Interviewer: The target is an aspartyl protease from Cyanobacteriota: MQGSLGENNELLFEIRLVTTDGIDFTIDAMLDTGFSGWLTLDIQDLDGLDVQYIGTQNMQLATGEEVEFNLYTGSIYFDRQEVNIIIHAALGIPQVLLGRQLLINRRLVVDISSSILTLGETTES

The starting nanobody, numbered sequentially, is: EVQLVESGGGVVQPGGSLRLSCVASRIFSEGYAMAWYRQTPGNQRDWLATIVGFDNINYADSVKGRFTVSRDNAKNTVYLQMNSLRPEDTALYYCRDFFDDYWGQGTLVTVSS

Modelled complex:
């Protein structure tokens, strides 16, 4: 999977959000290796997504701030595959984040000098 | 494919206790999530409780303080301990794997008044 670097070298990967009406959106989400889940969204961005509420989780952000996230099950397309995930949603989330659960069994390569960002499989022959 | 098998349902008097089990066919991990639901005839399935990873557990208000979720990783099993049972808890109880969106077949709990 190819990613892209943002203007401040943000690690961006494309995802497609699954909606209830079948008109899905493609967005760039920022990889945050400090986030232990799958995906964060602003709670207002959940409108129209095919999601189900399953509770809450308190998490500490990299800033040290404690945030209570609402948890939802949903689906995204990531690396050409539909994956079932848990979405962490709270009010005032400025950036869609991808977390470490999407890196499981993957090899992340980041080379800022060459503008290389890739996510591959860890199994090599 | 994940296949889920619920067990432990039965008939109990009001105020009684039951422990339900949900056996998964795949190994649990920090990212694994399962939940308990119940359904009465003619109604949608109601969410009861969710476990995410090993220690993030959430309950619906209707069961909070009476029901407890736990996990045994060696047995690939999630439990629902149900205490202080009431006639309105009579339902078919399901476990669900959120990543493959599979439901178990359900286990019947009857609380007879």
């Amino acid at each position: 999977m190819q990613g892209s670097l943002g203007e401040n070298n943000e690690l961006l990967f494309e995802i497609r959000l699954v909606t209830t009406d079948g008109i899905d959106f493609t967005i760039d989400a920022m990889l945050d290796t400090g986030f232990s889940g799958w995906l964060t969204l602003d709670i207002q961005d959940l409108d129209g997504l095919d999601v189900q509420y399953i509770g809450t989780q308190n998490m500490q952000l990299a800033t040290g701030e404690e945030v209570e996230f609402n948890l939802y099950t949903g689906s995204i397309y990531f690396d050409r595959q539909e994956v079932n995930i848990i979405i962490h949603a709270a009010l005032g989330i400025p950036q869609v984040l991808l977390g470490r659960q999407l890196l499981i069994n993957r090899r992340l390569v980041v080379d800022i000098s060459s503008s290389i960002l890739t996510l591959g499989e860890t199994t090599e022959s | 494919e994940v296949q889920l098998v619920e067990s432990g349902g039965g008939v109990v008097q009001p105020g009684g206790s039951l422990r339900l089990s949900c056996v998964a066919s795949r190994i649990f991990s920090e990212g694994y999530a399962m939940a308990w639901y119940r359904q009465t005839p003619g109604n949608q399935r109601d969410w009861l409780a969710t476990i995410v990873g090993f220690d993030n557990i959430n309950y619906a208000d209707s069961v909070k303080g009476r029901f407890t979720v736990s996990r045994d990783n060696a047995k690939n099993t999630v439990y629902l301990q149900m205490n202080s049972l009431r006639p309105e808890d009579t339902a078919l109880y399901y476990c669900r794997d959120f990543f493959d969106d599979y439901w178990g077949q359900g286990t019947l709990v009857t609380v007879s008044s």

Designer: Every structure and binding outcome here is computed rather than measured.

Interviewer: Which way does predicted affinity move with the binder swaps p.Asn58Ser + p.Phe98His?

Designer: Downward. In the starting binder, our parent, CDR2's Asn58 hydrogen-bonds to the backbone of target Thr56, and CDR3's Phe98 rests against target Ile54 and Thr73. The variant cannot be placed reliably, and neither swap can be singled out.

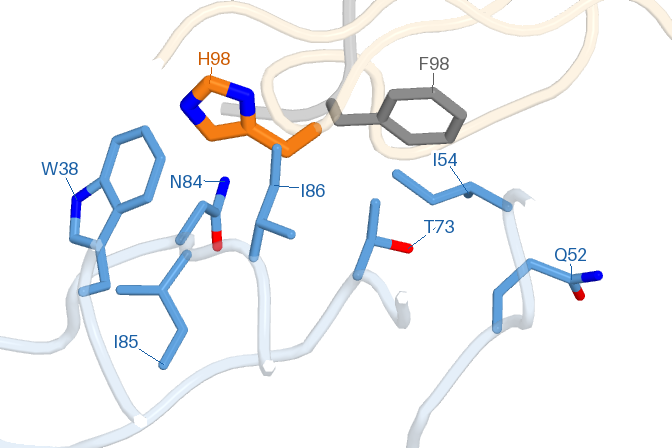
The p.Phe98His swap, old side chain gray and new orange, with target residues including Ile54 and Thr73 in blue. These views use one predicted model apiece and draw its polar contacts as dashes; the description keeps to bonds found in a majority of the models.

Interviewer: Would p.Phe98His + p.Phe99Ile be a gain or a loss for binding?

Designer: A predicted gain, making this the parent. His98 keeps target Thr73 but loses Ile54. Ile99 retains phenylalanine's contacts with target Trp38, Ile85 and Ile86, and its backbone hydrogen-bonds to target Asn84. Binder Ala33 also reaches target Ile86. Smaller side chains may let CDR3 settle closer.

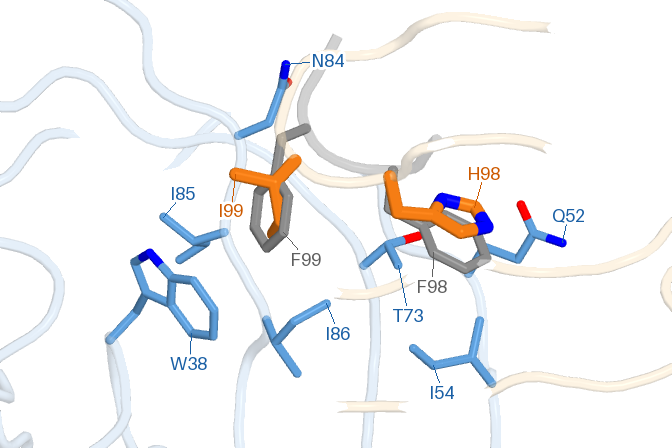
The p.Phe98His + p.Phe99Ile swaps with target Trp38, Thr73, Asn84 and Ile86.

Interviewer: True or false: p.Asn58Ser alone would favor binding over this parent.

Designer: False; it is predicted to disfavor binding strongly, leaving no dependable pose. Asn58 touches target Gly55 and hydrogen-bonds to both backbone and side chain of target Thr56. Serine may be too short to do all that.

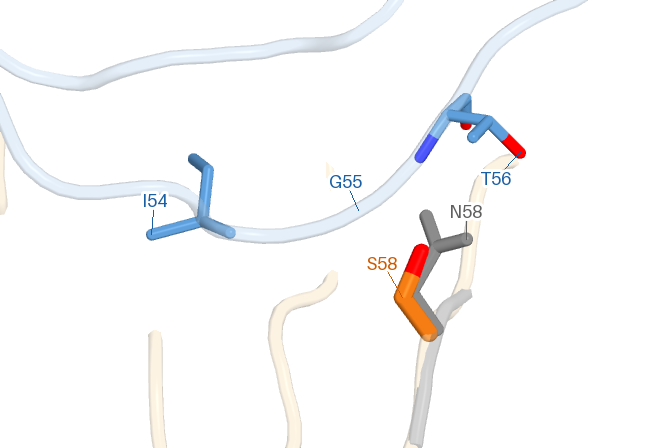
The p.Asn58Ser variant overlaid on the parent's pose, with target Gly55 and Thr56.

Interviewer: Where does affinity go with p.Gly31Asn + p.Ile99Tyr?

Designer: Sharply downward in the prediction, with placement uncertain. Gly31 in CDR1 only grazes target Trp38 and Gln101. Asparagine might crowd that spot, or tyrosine's bulk and hydroxyl might suit Ile99's greasy patch poorly.

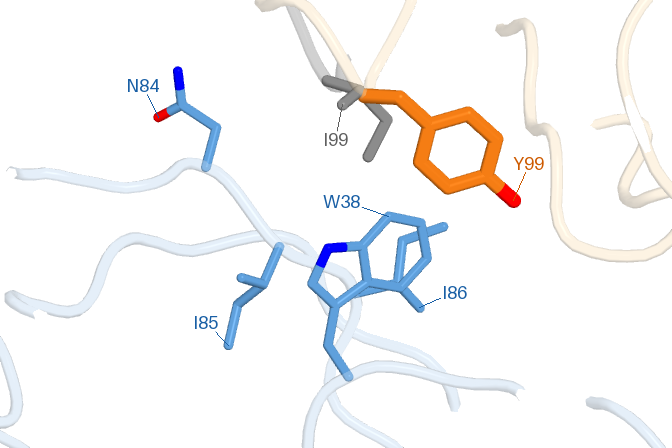
The p.Ile99Tyr swap with target Trp38, Asn84, Ile85 and Ile86.

Interviewer: Is p.Val52Leu a gain or a loss?

Designer: A computed gain, and it carries forward. Val52 in CDR2 scarcely reaches target Ile54 and Leu71, whereas leucine nestles against target Trp38, Leu71 and Ile86. Its extra carbon seems to fill a hydrophobic gap.

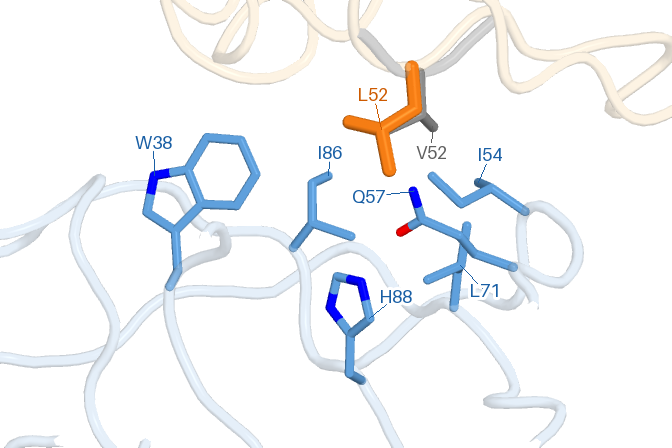
The p.Val52Leu swap with target Trp38, Leu71 and Ile86.

Interviewer: True or false: p.Gly31Leu + p.Ile99Leu would favor binding.

Designer: False; modelled binding is far worse, with no trustworthy pose. Leucine is as greasy as Ile99, so branching may matter against target Trp38, Ile85 and Ile86. Alternatively, binder position 31 may have no room for a side chain.

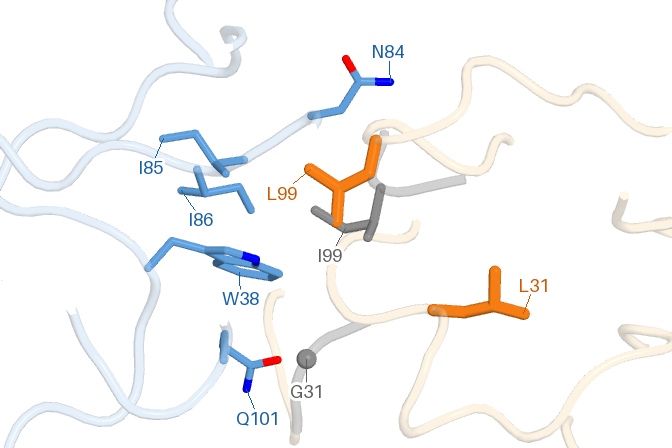
The p.Gly31Leu + p.Ile99Leu swaps with target Trp38, Ile86 and Gln101.

Interviewer: Which direction does affinity take with p.Glu30Gly + p.Gly31Tyr?

Designer: Steeply downward, the prediction says, and the pose is unresolved. Both original CDR1 residues just brush target Gln101. Every variant replacing Gly31 so far fares badly, which suggests crowding, but none changes it alone.

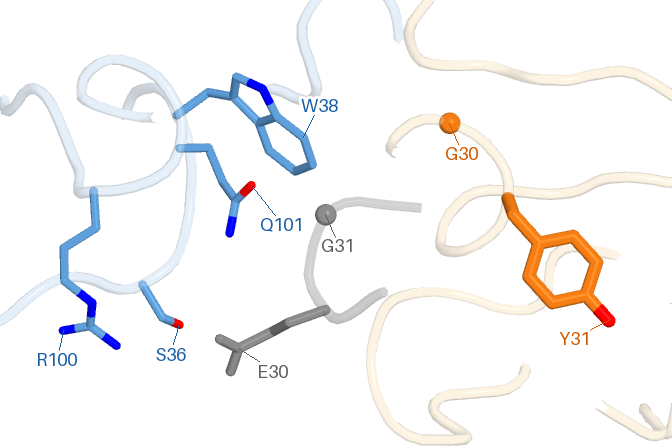
The p.Glu30Gly + p.Gly31Tyr variant overlaid on the parent's pose, with target Trp38, Arg100 and Gln101.

Interviewer: Would p.Tyr32Phe be a gain or a loss?

Designer: Neither; predicted binding is about the same, so the parent stays. This CDR1 ring has no lasting target contact, with or without its hydroxyl. Binder Glu30 gains a salt bridge to target Arg100, without evident benefit.

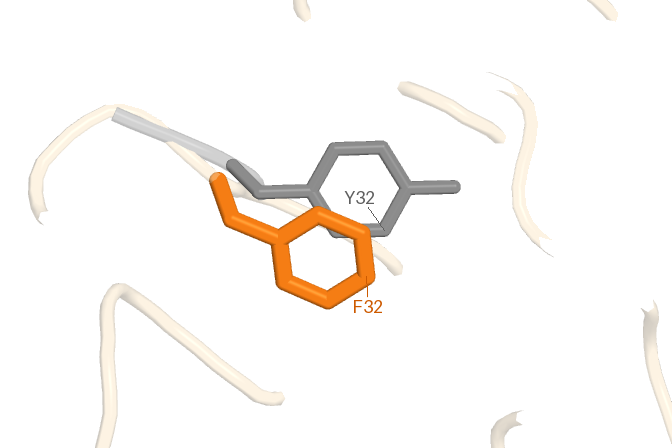
The p.Tyr32Phe swap, with no target residue near enough to draw.

Interviewer: True or false: p.Ala33Val + p.Asn58Ser would favor binding.

Designer: True, as modelled, and this becomes the parent. In CDR1, Val33 keeps alanine's contact with target Ile86 and adds Trp38. Ser58 still touches target Gly55 and bonds to the Thr56 backbone, but loses the side-chain bond. Binder Glu30 pairs with target Arg100. Serine hurt earlier, so its effect seems to depend on context, perhaps on the added packing from binder Val33 and Leu52.

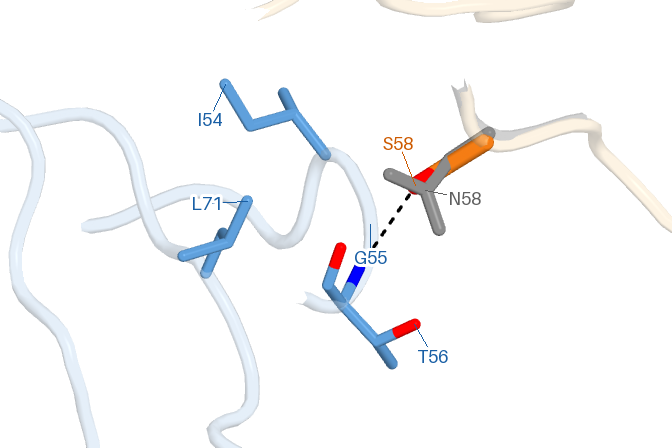
The p.Asn58Ser swap with target Ile54, Gly55 and Thr56.

Interviewer: Which way does affinity move with p.Tyr32Phe + p.Gly53Ser?

Designer: Far downward by prediction, without a settled pose. Neither parent residue holds the target steadily, so contacts don't explain it. Since p.Tyr32Phe was neutral earlier, CDR2 may need glycine's backbone freedom at 53.

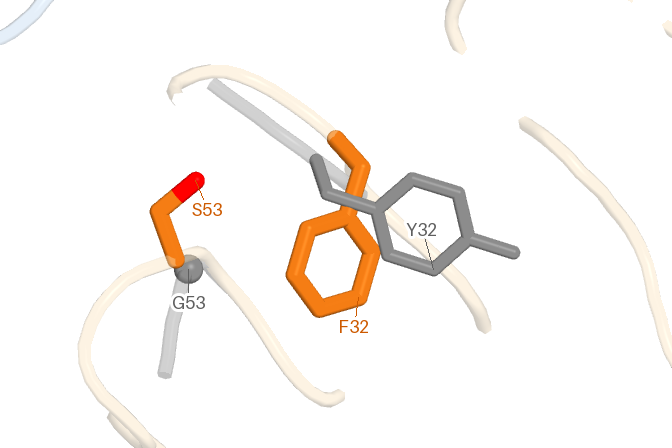
The p.Tyr32Phe + p.Gly53Ser swaps, with no target residue close enough to show.

Interviewer: Gain or loss for p.Phe54Asp + p.Arg96Asn?

Designer: A large predicted loss, with no reliable placement. Binder Phe54 in CDR2 lacks a stable target contact, and Arg96 in CDR3 only skims target Gln52. Both swaps make the binder more negative, but the contacts offer little explanation.

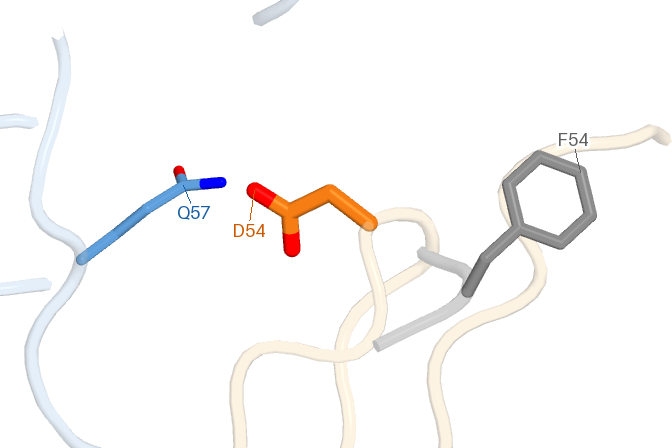
The p.Phe54Asp swap overlaid on the parent's pose, with target Gln57.

Interviewer: True or false: p.Leu52Gln + p.Ile99Thr would favor binding.

Designer: False; expected binding falls greatly. Gln52 trades packing against target Trp38 and Leu71 for a hydrogen bond to target Gln57. Thr99 gives up isoleucine's packing and backbone bond, merely grazing target Trp38 and Gln101. Binder His98 and Asp101 find new contacts, while Glu30, Val33 and Tyr37 lose old ones. Polar side chains appear ill suited to this hydrophobic patch.

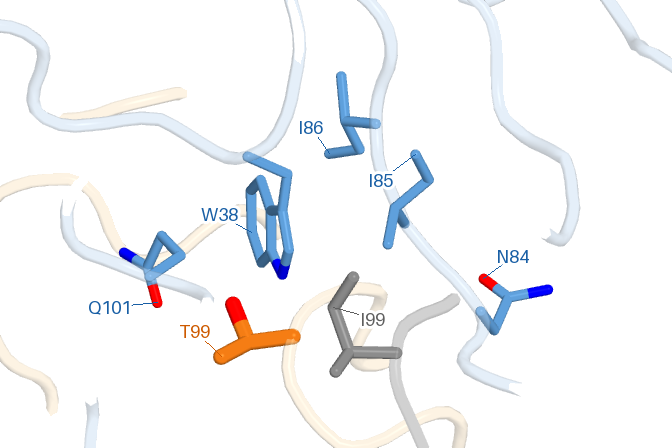
The p.Ile99Thr swap with target Trp38, Ile86 and Gln101.

Interviewer: Where does affinity go with p.Phe54Asp alone?

Designer: Sharply downward in the model, with the pose uncertain, so this swap is damaging by itself. No lost contact accounts for it. The ring might support CDR2's shape, or the new charge might be unwelcome.

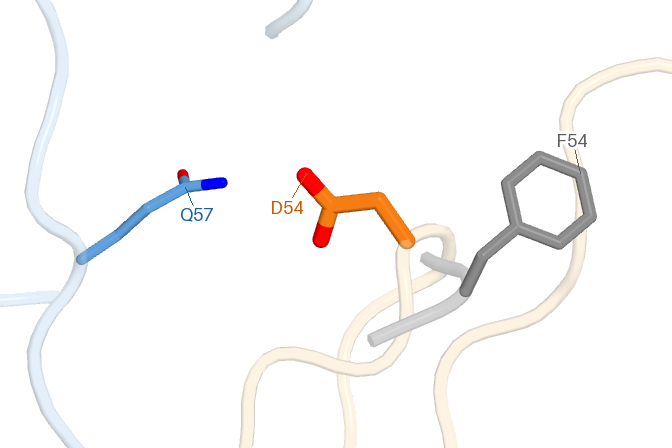
The lone p.Phe54Asp swap overlaid on the parent's pose, with target Gln57.

Interviewer: Would p.Glu30Phe + p.Thr50Gln be a gain or a loss?

Designer: A heavy computed loss, with no convincing pose. Phenylalanine cannot replace Glu30's salt bridge to target Arg100. Thr50 in CDR2 lies against target Ile54 and hydrogen-bonds to its backbone, where glutamine may be too long. Either could be responsible.

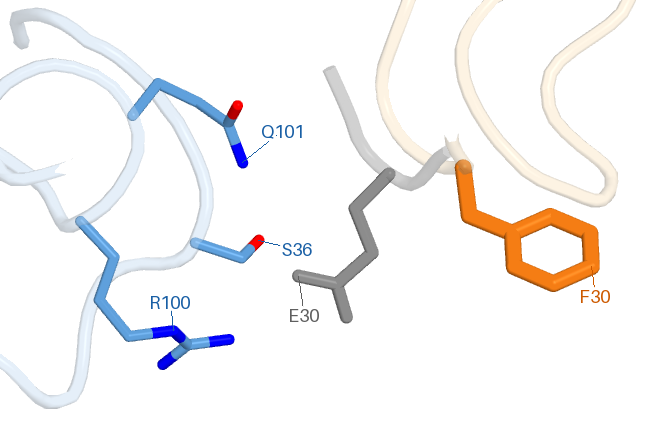
The p.Glu30Phe swap overlaid on the parent's pose, with target Ser36, Arg100 and Gln101.

Interviewer: True or false: p.Asp55Gly would favor binding.

Designer: False; predicted binding is much poorer. Neither residue at this CDR2 position steadily touches the target, yet binder Glu30 loses its salt bridge and Leu52 loses contact with target Trp38. Glycine may loosen the loop.

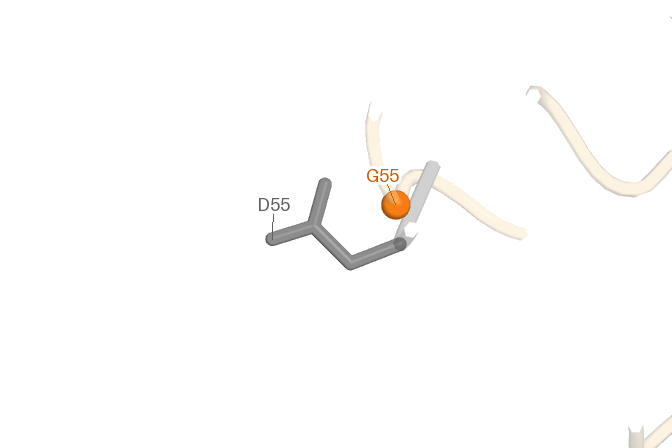
The p.Asp55Gly swap, with no target residue within drawing range.

Interviewer: Which direction does affinity move with p.Val33Ile + p.Asn56Lys?

Designer: Far downward, as predicted without a dependable pose. Asn56 in CDR2 bonds to the backbone of target Thr56 and leans on Gln57, an arrangement long, charged lysine may not reproduce. Isoleucine could also overfill Val33's place beside target Trp38 and Ile86.

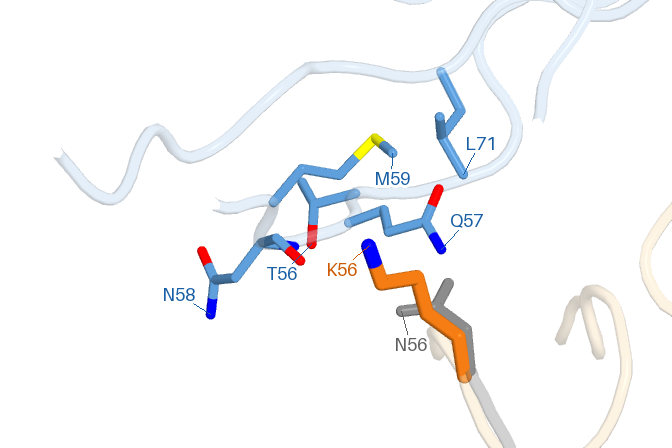
The p.Asn56Lys swap overlaid on the parent's pose, with target Thr56 and Gln57.

Interviewer: Is p.Ser58Leu + p.Ile99Pro a gain or a loss?

Designer: A large modelled loss, with placement unresolved. Leucine lacks serine's hydroxyl for bonding near target Thr56. Proline restricts the backbone and has no amide hydrogen, which may break the bond to target Asn84. Their effects cannot be separated.

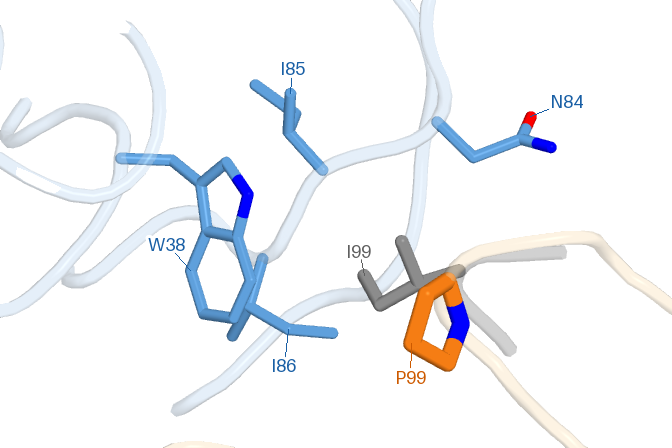
The p.Ile99Pro swap overlaid on the parent's pose, with target Trp38, Asn84 and Ile86.

Interviewer: Which design is best overall?

Designer: The one carrying p.Ala33Val + p.Val52Leu + p.Asn58Ser + p.Phe98His + p.Phe99Ile. It is predicted to bind far better than the start, with a confidently modelled interface: EVQLVESGGGVVQPGGSLRLSCVASRIFSEGYVMAWYRQTPGNQRDWLATILGFDNISYADSVKGRFTVSRDNAKNTVYLQMNSLRPEDTALYYCRDHIDDYWGQGTLVTVSS

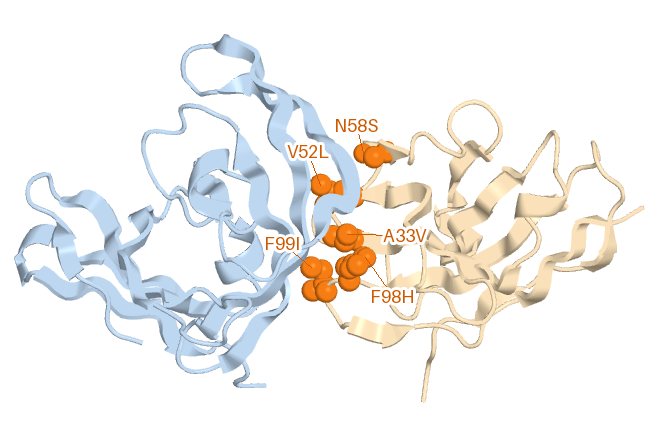
The final complex, target pale blue and binder pale orange, with side chains changed from the start as orange spheres.

Interviewer: What does this target want from a binder?

Designer: The predictions favor medium-sized aliphatic side chains, binder Val33, Leu52 and Ile99, around target Trp38 and the strand residues Leu71, Ile85 and Ile86. They also favor short polar ones, binder Thr50, Asn56 and Ser58, bonding to the target's strand backbone at Ile54 and Thr56. Around these, binder His98 hydrogen-bonds to target Thr73, and binder Glu30 pairs with target Arg100. From the framework, Trp47 covers target Tyr53 through Gly55, and Tyr37 bonds to target Gln52.

The predictions disfavor polar groups in the hydrophobic patch and replacing binder Gly31 or Gly53, though that evidence comes from paired swaps. They also favor keeping binder Phe54 and Asp55, where single swaps cost heavily even though neither residue steadily touches the target.